Interface mutations in a minibinder against a DUF2384 domain-containing protein

The starting design was an 87-residue minibinder that laid its first two helices against a largely helical face of the target, a DUF2384 domain-containing protein from Pseudomonadota. All structures and binding changes described here were computed, and none was measured in the laboratory.

Target sequence: MAGQLQDVSIPHDVQERTALVTFIKIAEAWGLTTDQQIVLLGAPARSTFFKWKKEGGAIPSDTLERISHVFSIYKCLNILFPDPQRADQWIKRENKYWHGRSALDHMMKGRMADLIDVRRYLDAQRGG

Starting binder sequence: MDKIIDKLFDKLFEALLKIAAKLLSKGPSSFDEAFDEAWDIVKDARKAIYEISKKGSKKASEEAEQALRKALEKLEKLLKKAEKEKR

A model of the two together, with the target as the first chain:
């Protein structure tokens, strides 16, 4: 989980669910389908995903790490693209770096490394 | 400017997450309304920075910083209201 939610006054289960509901808002802004969201989270069962949304539950550490990368990607896009429409649309735009595929297409391969690749690409675009 | 905006946006996003956590601790019935408000504050800040950046002036960085600080203040007020309404 990102360090922003490490406040000891916030219960761990609340931190996990906060991460999930915020992830869903980002995914909605990007126009992602439920299936695409599930892939980003590490392919939990569809029923597990909806249980997490509705009532919570233990979220695997792998899934929480994936969410932290999505948060970083979202933040980088908002800095790189002051135009909100361009920032939110970028994830689906074709990109020469991925041989004409979008960053979203790359992340749909489903590995943690694929999310990290996109985050690092965006970090490099910021000059850092 | 980029470093300043990066830092302020991090604080803005952190405040959003803290508000969401606080609202979830109170129970689900109050969460959606307040979190949607917090999310809208973030969206409004992004739009304001975009409109400021279109000016292309040297003062644009100062105006963008002010827009982010105003949004952060709104989020802090919302967080404080959520803390006061906790029962």
């Amino acid at each position: 989980m990102a360090g922003q939610l490490q406040d000891v006054s916030i219960p761990h289960d609340v931190q996990e669910r906060t991460a999930l509901v915020t992830f869903i808002k980002i995914a909605e802004a990007w126009g992602l389908t439920t299936d695409q969201q599930i892939v980003l989270l590490g392919a939990p069962a569809r029923s597990t995903f909806f249980k997490w949304k509705k009532e919570g539950g233990a979220i695997p550490s792998d899934t929480l790490e994936r969410i932290s990368h999505v948060f970083s990607i979202y933040k980088c896009l908002n800095i790189l693209f002051p135009d909100p429409q361009r920032a939110d649309q970028w994830i689906k735009r074709e990109n020469k770096y991925w041989h004409g595929r979008s960053a979203l297409d790359h992340m749909m391969k489903g590995r943690m490394a694929d999310l990290i690749d996109v985050r690092r690409y965006l970090d490099a675009q910021r000059g850092g | 400017m980029d470093k300043i905006i990066d830092k302020l946006f991090d604080k803005l996003f952190e405040a959003l997450l803290k508000i969401a956590a606080k609202l979830l601790s109170k129970g689900p019935s109050s969460f959606d309304e307040a979190f949607d408000e917090a999310w809208d504050i973030v969206k409004d800040a992004r739009k304001a920075i975009y409109e400021i950046s279109k000016k292309g002036s040297k003062k644009a960085s100062e105006e963008a910083e002010q827009a982010l600080r105003k949004a952060l203040e709104k989020l802090e007020k919302l967080l404080k209201k959520a803390e006061k309404e906790k029962r």

On binder helix 1, Phe13 sat among target Thr22, Phe71, Tyr74 and Lys75, flanked by the binder's Phe9 and Leu17, while Asp6 and Asp10 formed salt bridges with target Arg126 and Lys75. On binder helix 2, Phe31, Phe35 and Trp39 covered the target surface around Val21 and Lys25. Farther along, Arg46 hydrogen-bonded to target Asn78, and Tyr50 rested on the target loop from Pro82 to Pro84. Below, residues belong to the binder unless assigned to the target.

Round 1. Ser25→Val increased predicted affinity over the starting design. The serine on helix 1 had only grazed target Val14, a loop residue, whereas valine packed against it, probably offering a better nonpolar partner. Elsewhere, Phe9 gained contact with target Tyr74 and Leu17 lost contact with target Phe71. The mutation was carried forward.

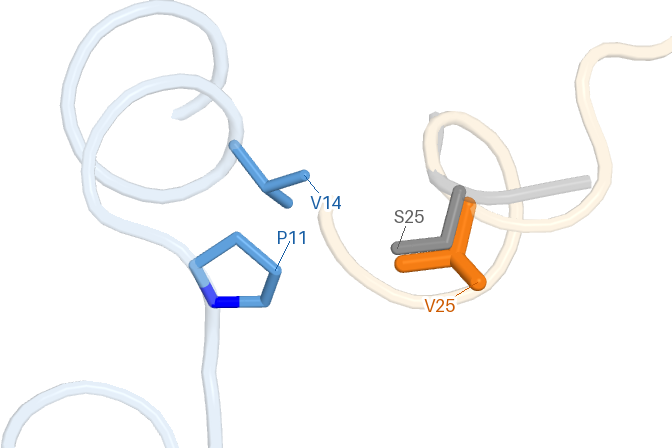
Ser25→Val near target Pro11 and Val14, with the old side chain gray, the new one orange and target residues blue. These views use one predicted model apiece and draw its polar contacts as dashes; the text goes by what most predictions agree on, which may be fewer bonds.

Round 2. Glu14→Asp left predicted affinity about the same and was not kept. The glutamate had no consistent partner in the best design so far, and the shorter aspartate merely brushed target Gln4. The charge was preserved, and neither side chain appeared to contribute much in this pose.

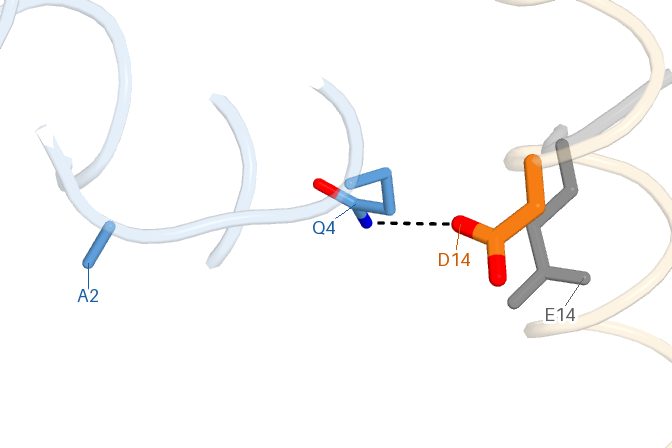
Glu14→Asp, with target Ala2 and Gln4.

Round 3. Phe13→Leu/Leu17→Phe/Tyr50→Ala was strongly disfavored by the calculation and was discarded. Phe13 had touched target Thr22, Ile26, Phe71, Tyr74 and Lys75, but leucine, in a shifted pose, reached only target Met1 and Lys75. Ala50 kept target Pro82 while losing target Asp83 and Pro84. Phe17 spread over more surface, including target Phe71. Removing two well-packed aromatic rings may explain the decline, although the three effects were not separated.

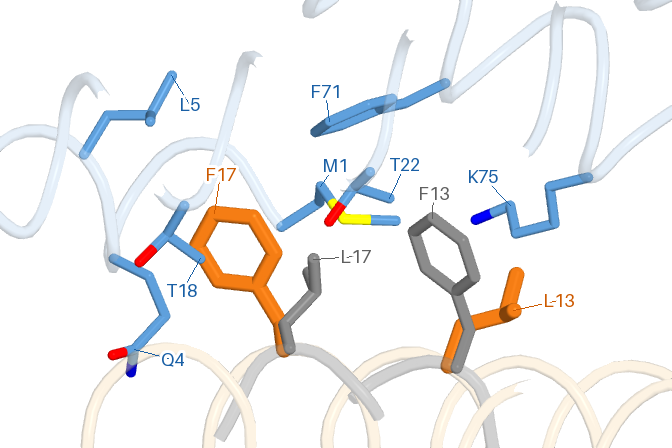
Leu17→Phe and Phe13→Leu, with target Met1, Gln4, Leu5, Thr18, Thr22, Phe71 and Lys75.

Round 4. Arg46→Tyr underperformed the best design so far in silico. Tyrosine still lay against target Asn78, but it lost the arginine's hydrogen bond to that residue, its packing with target Pro84 and its salt bridge to target Asp88. A rigid, neutral ring seemed a poor substitute for a long, charged hydrogen-bond donor, and Arg46 stayed.

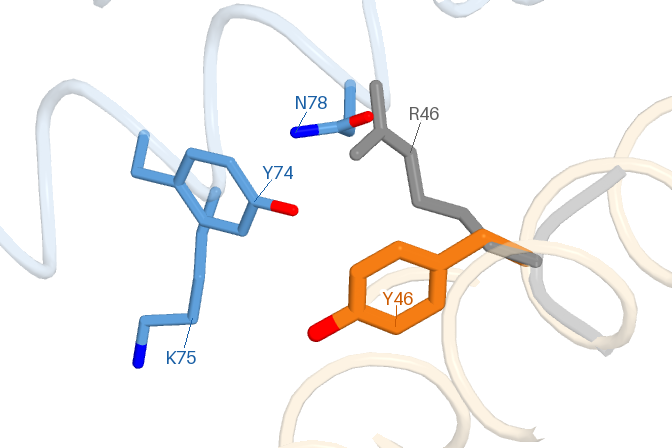
Arg46→Tyr beside target Tyr74, Lys75 and Asn78, with the old binder laid onto the new pose.

Round 5. With Leu17→Met/Trp39→Leu, predicted affinity decreased sharply. Methionine kept target Thr22 but exchanged target Leu5 and Thr18 for target Phe71. Trp39 had covered target Lys25 and Ile26, whereas the smaller leucine scarcely reached the lysine. Phe9 and Phe13 also lost contacts. Loss of the broad indole surface was a plausible cause, but neither mutation was tested alone. Both were dropped.

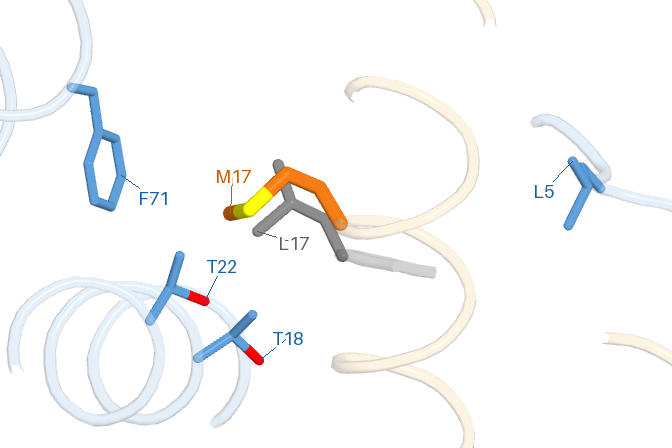
Leu17→Met, with target Leu5, Thr18, Thr22 and Phe71.

Round 6. Leu24→Arg was favored by the calculation and joined Val25 in the best design so far. Leucine had contacted target Val14, Arg17 and Thr18. Arginine instead lay along target Pro11 and Val14 and formed a salt bridge with target Asp13, suggesting that this loop could reward polar interactions. The binder also shifted, bringing Asp2 and Ile5 onto target Ile79 and breaking the bridge between Asp6 and target Arg126.

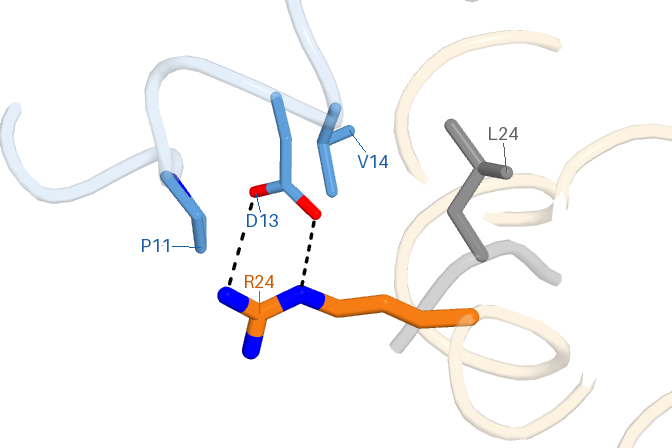
Leu24→Arg near target Pro11, Asp13 and Val14, with the old binder superimposed on the new pose.

Round 7. Glu14→Arg/Ala21→Ile/Arg46→His lowered predicted affinity and was not retained. Position 14 had no stable partner before or after, and position 21 touched target Val14 either way. Histidine preserved the hydrogen bond to target Asn78 but lost those that Arg46 now made to the backbone of target Asn78, Phe81 and Pro82. Its shorter reach may have been responsible, though the other mutations could have contributed.

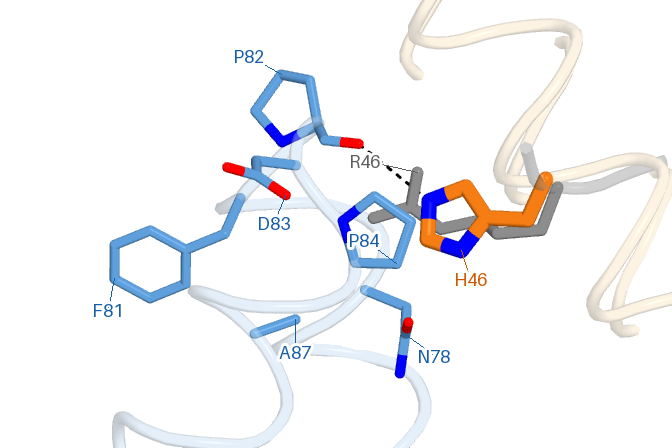
Arg46→His, with target Asn78, Phe81 through Pro84, and Ala87.

Round 8. Phe9→Leu/Glu14→Asp/Arg24→Glu outperformed the best design so far in silico, and all three mutations were kept. The pose moved again. Position 9 left target Tyr74, Lys75 and Asn78 for target Ile79, and Asp14 formed a salt bridge with target Lys75. Glu24 gave up the bridge to target Asp13 but hydrogen-bonded to target Thr18 and to the backbone of target Gln15, Arg17 and Thr18. A target helix begins there, and the free amide groups at the start of a helix generally suit a carboxylate. Asp6 and Asp10 also paired with target Arg126. No single mutation could be credited, and Glu14→Asp alone had been neutral in an earlier pose.

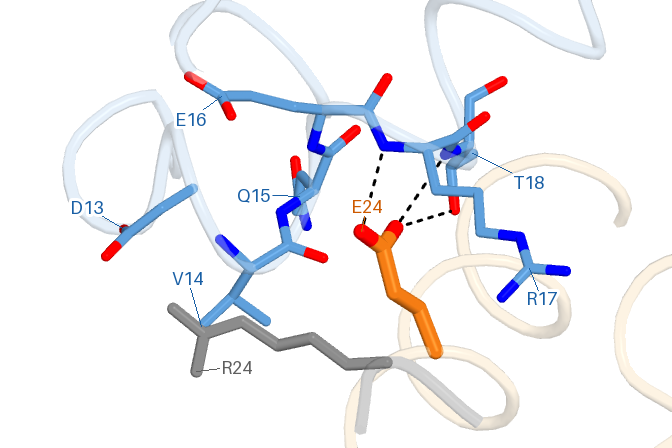
Arg24→Glu beside target Asp13 through Thr18, with the old binder overlaid on the new pose.

Round 9. Leu17→Ile/Lys43→His raised predicted affinity and became the best design so far. Isoleucine contacted target Phe71 just as leucine had. On helix 2, Lys43 had lacked a steady partner, whereas histidine both packed against target Tyr74 and hydrogen-bonded to it, as a polar aromatic ring can. This was the more visible change, but its contribution was not separated from that of Ile17.

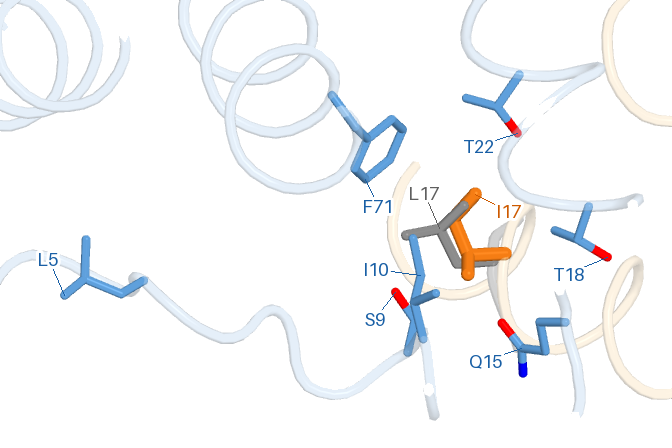
Leu17→Ile, with target residues including Leu5, Ile10, Thr18, Thr22 and Phe71.

Round 10. Ile17→Gln/Glu24→Asp was disfavored by the calculation and set aside. Glutamine still met target Phe71, though it put a polar group at a nonpolar contact. Aspartate, one methylene shorter than glutamate, lost the hydrogen bonds to target Thr18 and to the backbone of target Glu16, Arg17 and Thr18. Negative charge alone thus seemed insufficient to hold that network, although either mutation could have caused the decline.

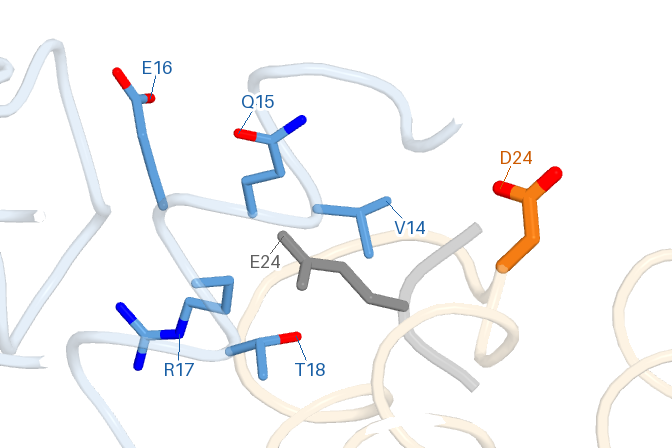
Glu24→Asp, with target Val14 through Thr18.

Round 11. Leu9→Val decreased predicted affinity, so leucine remained. Both side chains touched target Ile79, and the local contacts did not explain the result. Farther along helix 1, Ala20 lost its packing and backbone hydrogen bond with target Thr18, and Glu24 lost its packing with target Gln15. The shorter, beta-branched valine may have subtly altered how the helix sat.

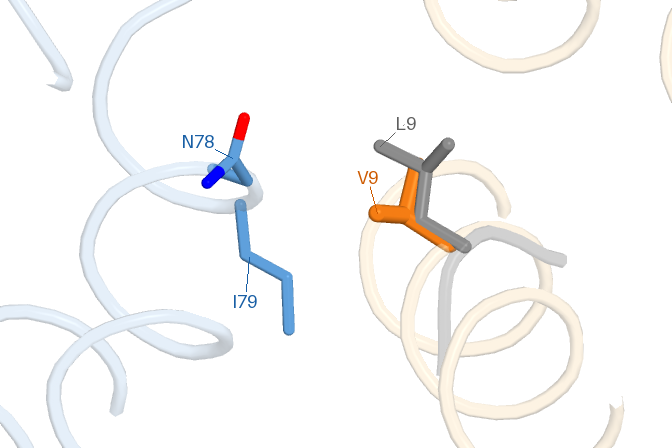
Leu9→Val, with target Asn78 and Ile79.

Round 12. Asp14→Ser performed about as well in silico as the best design so far and was not adopted. The salt bridge to target Lys75 gave way to a glancing contact. That bridge therefore appeared dispensable, perhaps because Asp10 also paired with the same lysine.

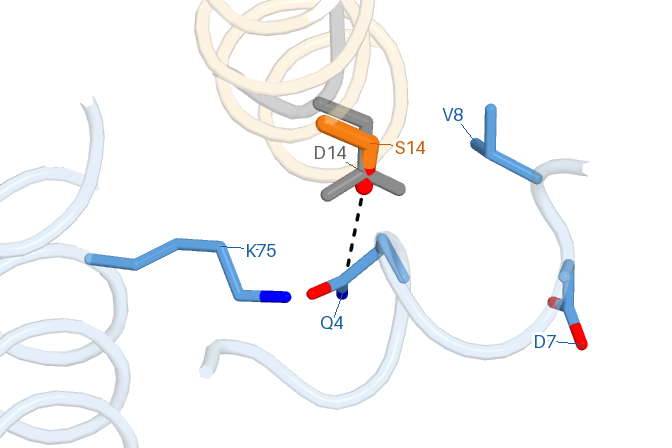
Asp14→Ser, with target Gln4, Asp7, Val8 and Lys75.

Round 13. Phe13→Trp/Phe35→Leu underperformed by a wide margin in silico. Tryptophan kept the same neighbors as phenylalanine, target Phe71, Tyr74, Lys75 and Asn78. Leu35 held target Val21 but lost target Thr22 and Lys25, and Glu24 lost its hold on target Gln15 and Arg17. Extra bulk at position 13, reduced coverage at position 35, or both may have been costly. The two phenylalanines were retained.

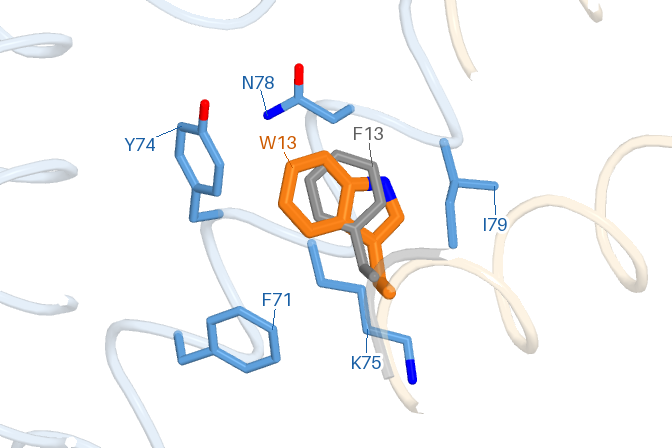
Phe13→Trp, with target Phe71, Tyr74, Lys75, Asn78 and Ile79.

Round 14. Leu9→Val/Ile17→Ser/Ala21→His produced a large decrease in predicted affinity and was rejected. Valine still contacted target Ile79, but serine hardly reached target Phe71. Histidine replaced alanine's packing against target Gln15 with only light contacts, and both salt bridges to target Arg126 disappeared. Because Leu9→Val alone had cost less, the other two mutations probably added to the loss, through a gap at position 17 or a poor fit at position 21.

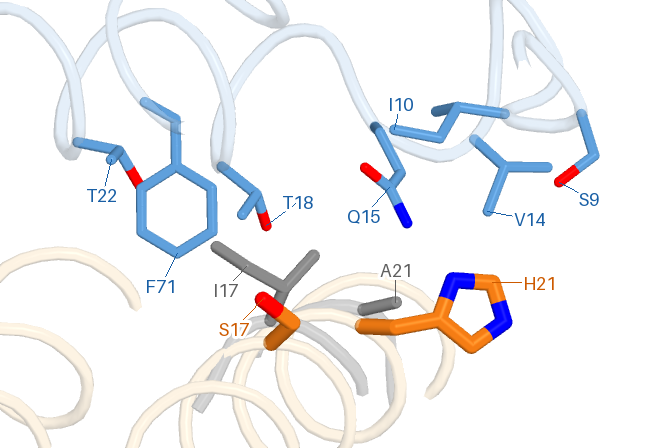
Ile17→Ser and Ala21→His, with target residues including Val14, Gln15, Thr18 and Phe71.

Round 15. Arg46→Asp was heavily disfavored by the calculation, and arginine was kept. It had hydrogen-bonded to target Asn78 and to the backbone of target Asn78, Phe81 and Pro82, while aspartate only skimmed the asparagine. Tyr50 also lost its hydrogen bond to the backbone of target Ile79. A short carboxylate cannot donate hydrogen bonds to backbone carbonyls and may repel them, which probably accounted for the large loss.

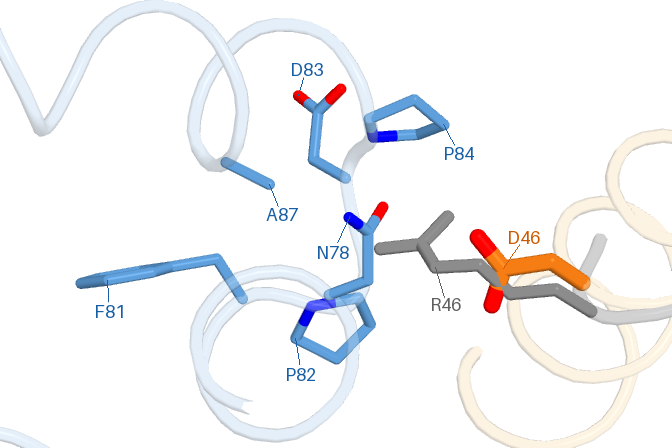
Arg46→Asp, with target Asn78, Phe81 through Pro84, and Ala87.

Round 16. Asp32→Val made little difference to predicted affinity and was not carried forward. Aspartate had formed a salt bridge with target Arg17, whereas valine made only marginal contact with target Val21. As at position 14, a modelled ion pair seemed to add little.

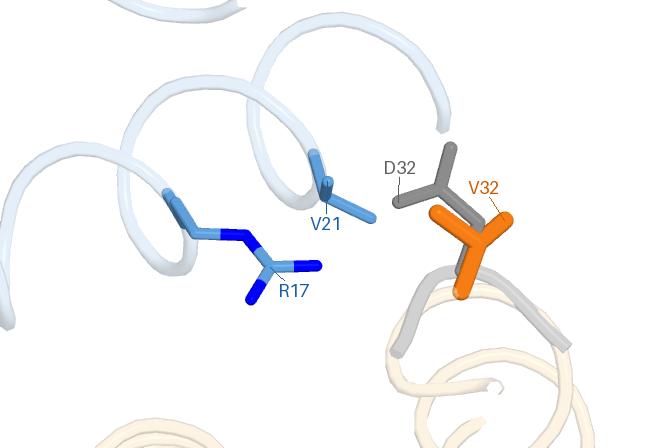
Asp32→Val, with target Arg17 and Val21.

The best design overall came from round 9 and far outperformed the starting design in silico, with a confidently predicted interface. Relative to the start, it carried Phe9→Leu/Glu14→Asp/Leu17→Ile/Leu24→Glu/Ser25→Val/Lys43→His.

Final binder sequence: MDKIIDKLLDKLFDALIKIAAKLEVKGPSSFDEAFDEAWDIVHDARKAIYEISKKGSKKASEEAEQALRKALEKLEKLLKKAEKEKR

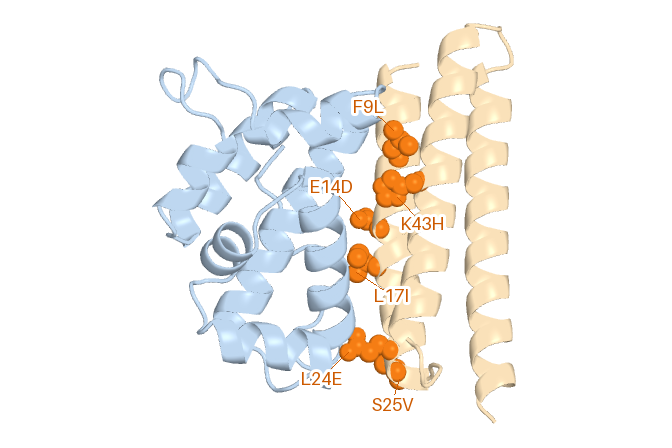
The final complex, with the target pale blue, the binder pale orange and side chains that differ from the start shown as orange spheres.

Against this target, the predictions favored a nonpolar center with hydrogen-bonding anchors on either side. In the center, Phe13 and Ile17 met target Phe71, Leu9 met target Ile79, and Phe35 and Trp39 covered the surface around target Lys25, with His43 adding a polar ring at target Tyr74. One anchor was Arg46, a long donor reaching the backbone of target Asn78, Phe81 and Pro82. The other was Glu24, an acceptor long enough to cap the target helix at Glu16 to Thr18. Valine was preferred to serine at position 25, although its contact did not persist in the final pose.

The calculations argued most directly against tyrosine or aspartate at position 46 and valine at position 9. On the evidence of combined mutations, they also discouraged replacing Phe13, shrinking Phe35, Trp39 or Tyr50, making position 17 polar, enlarging Ala21 and shortening Glu24. The salt bridges at positions 14 and 32 could each be given up at little predicted cost.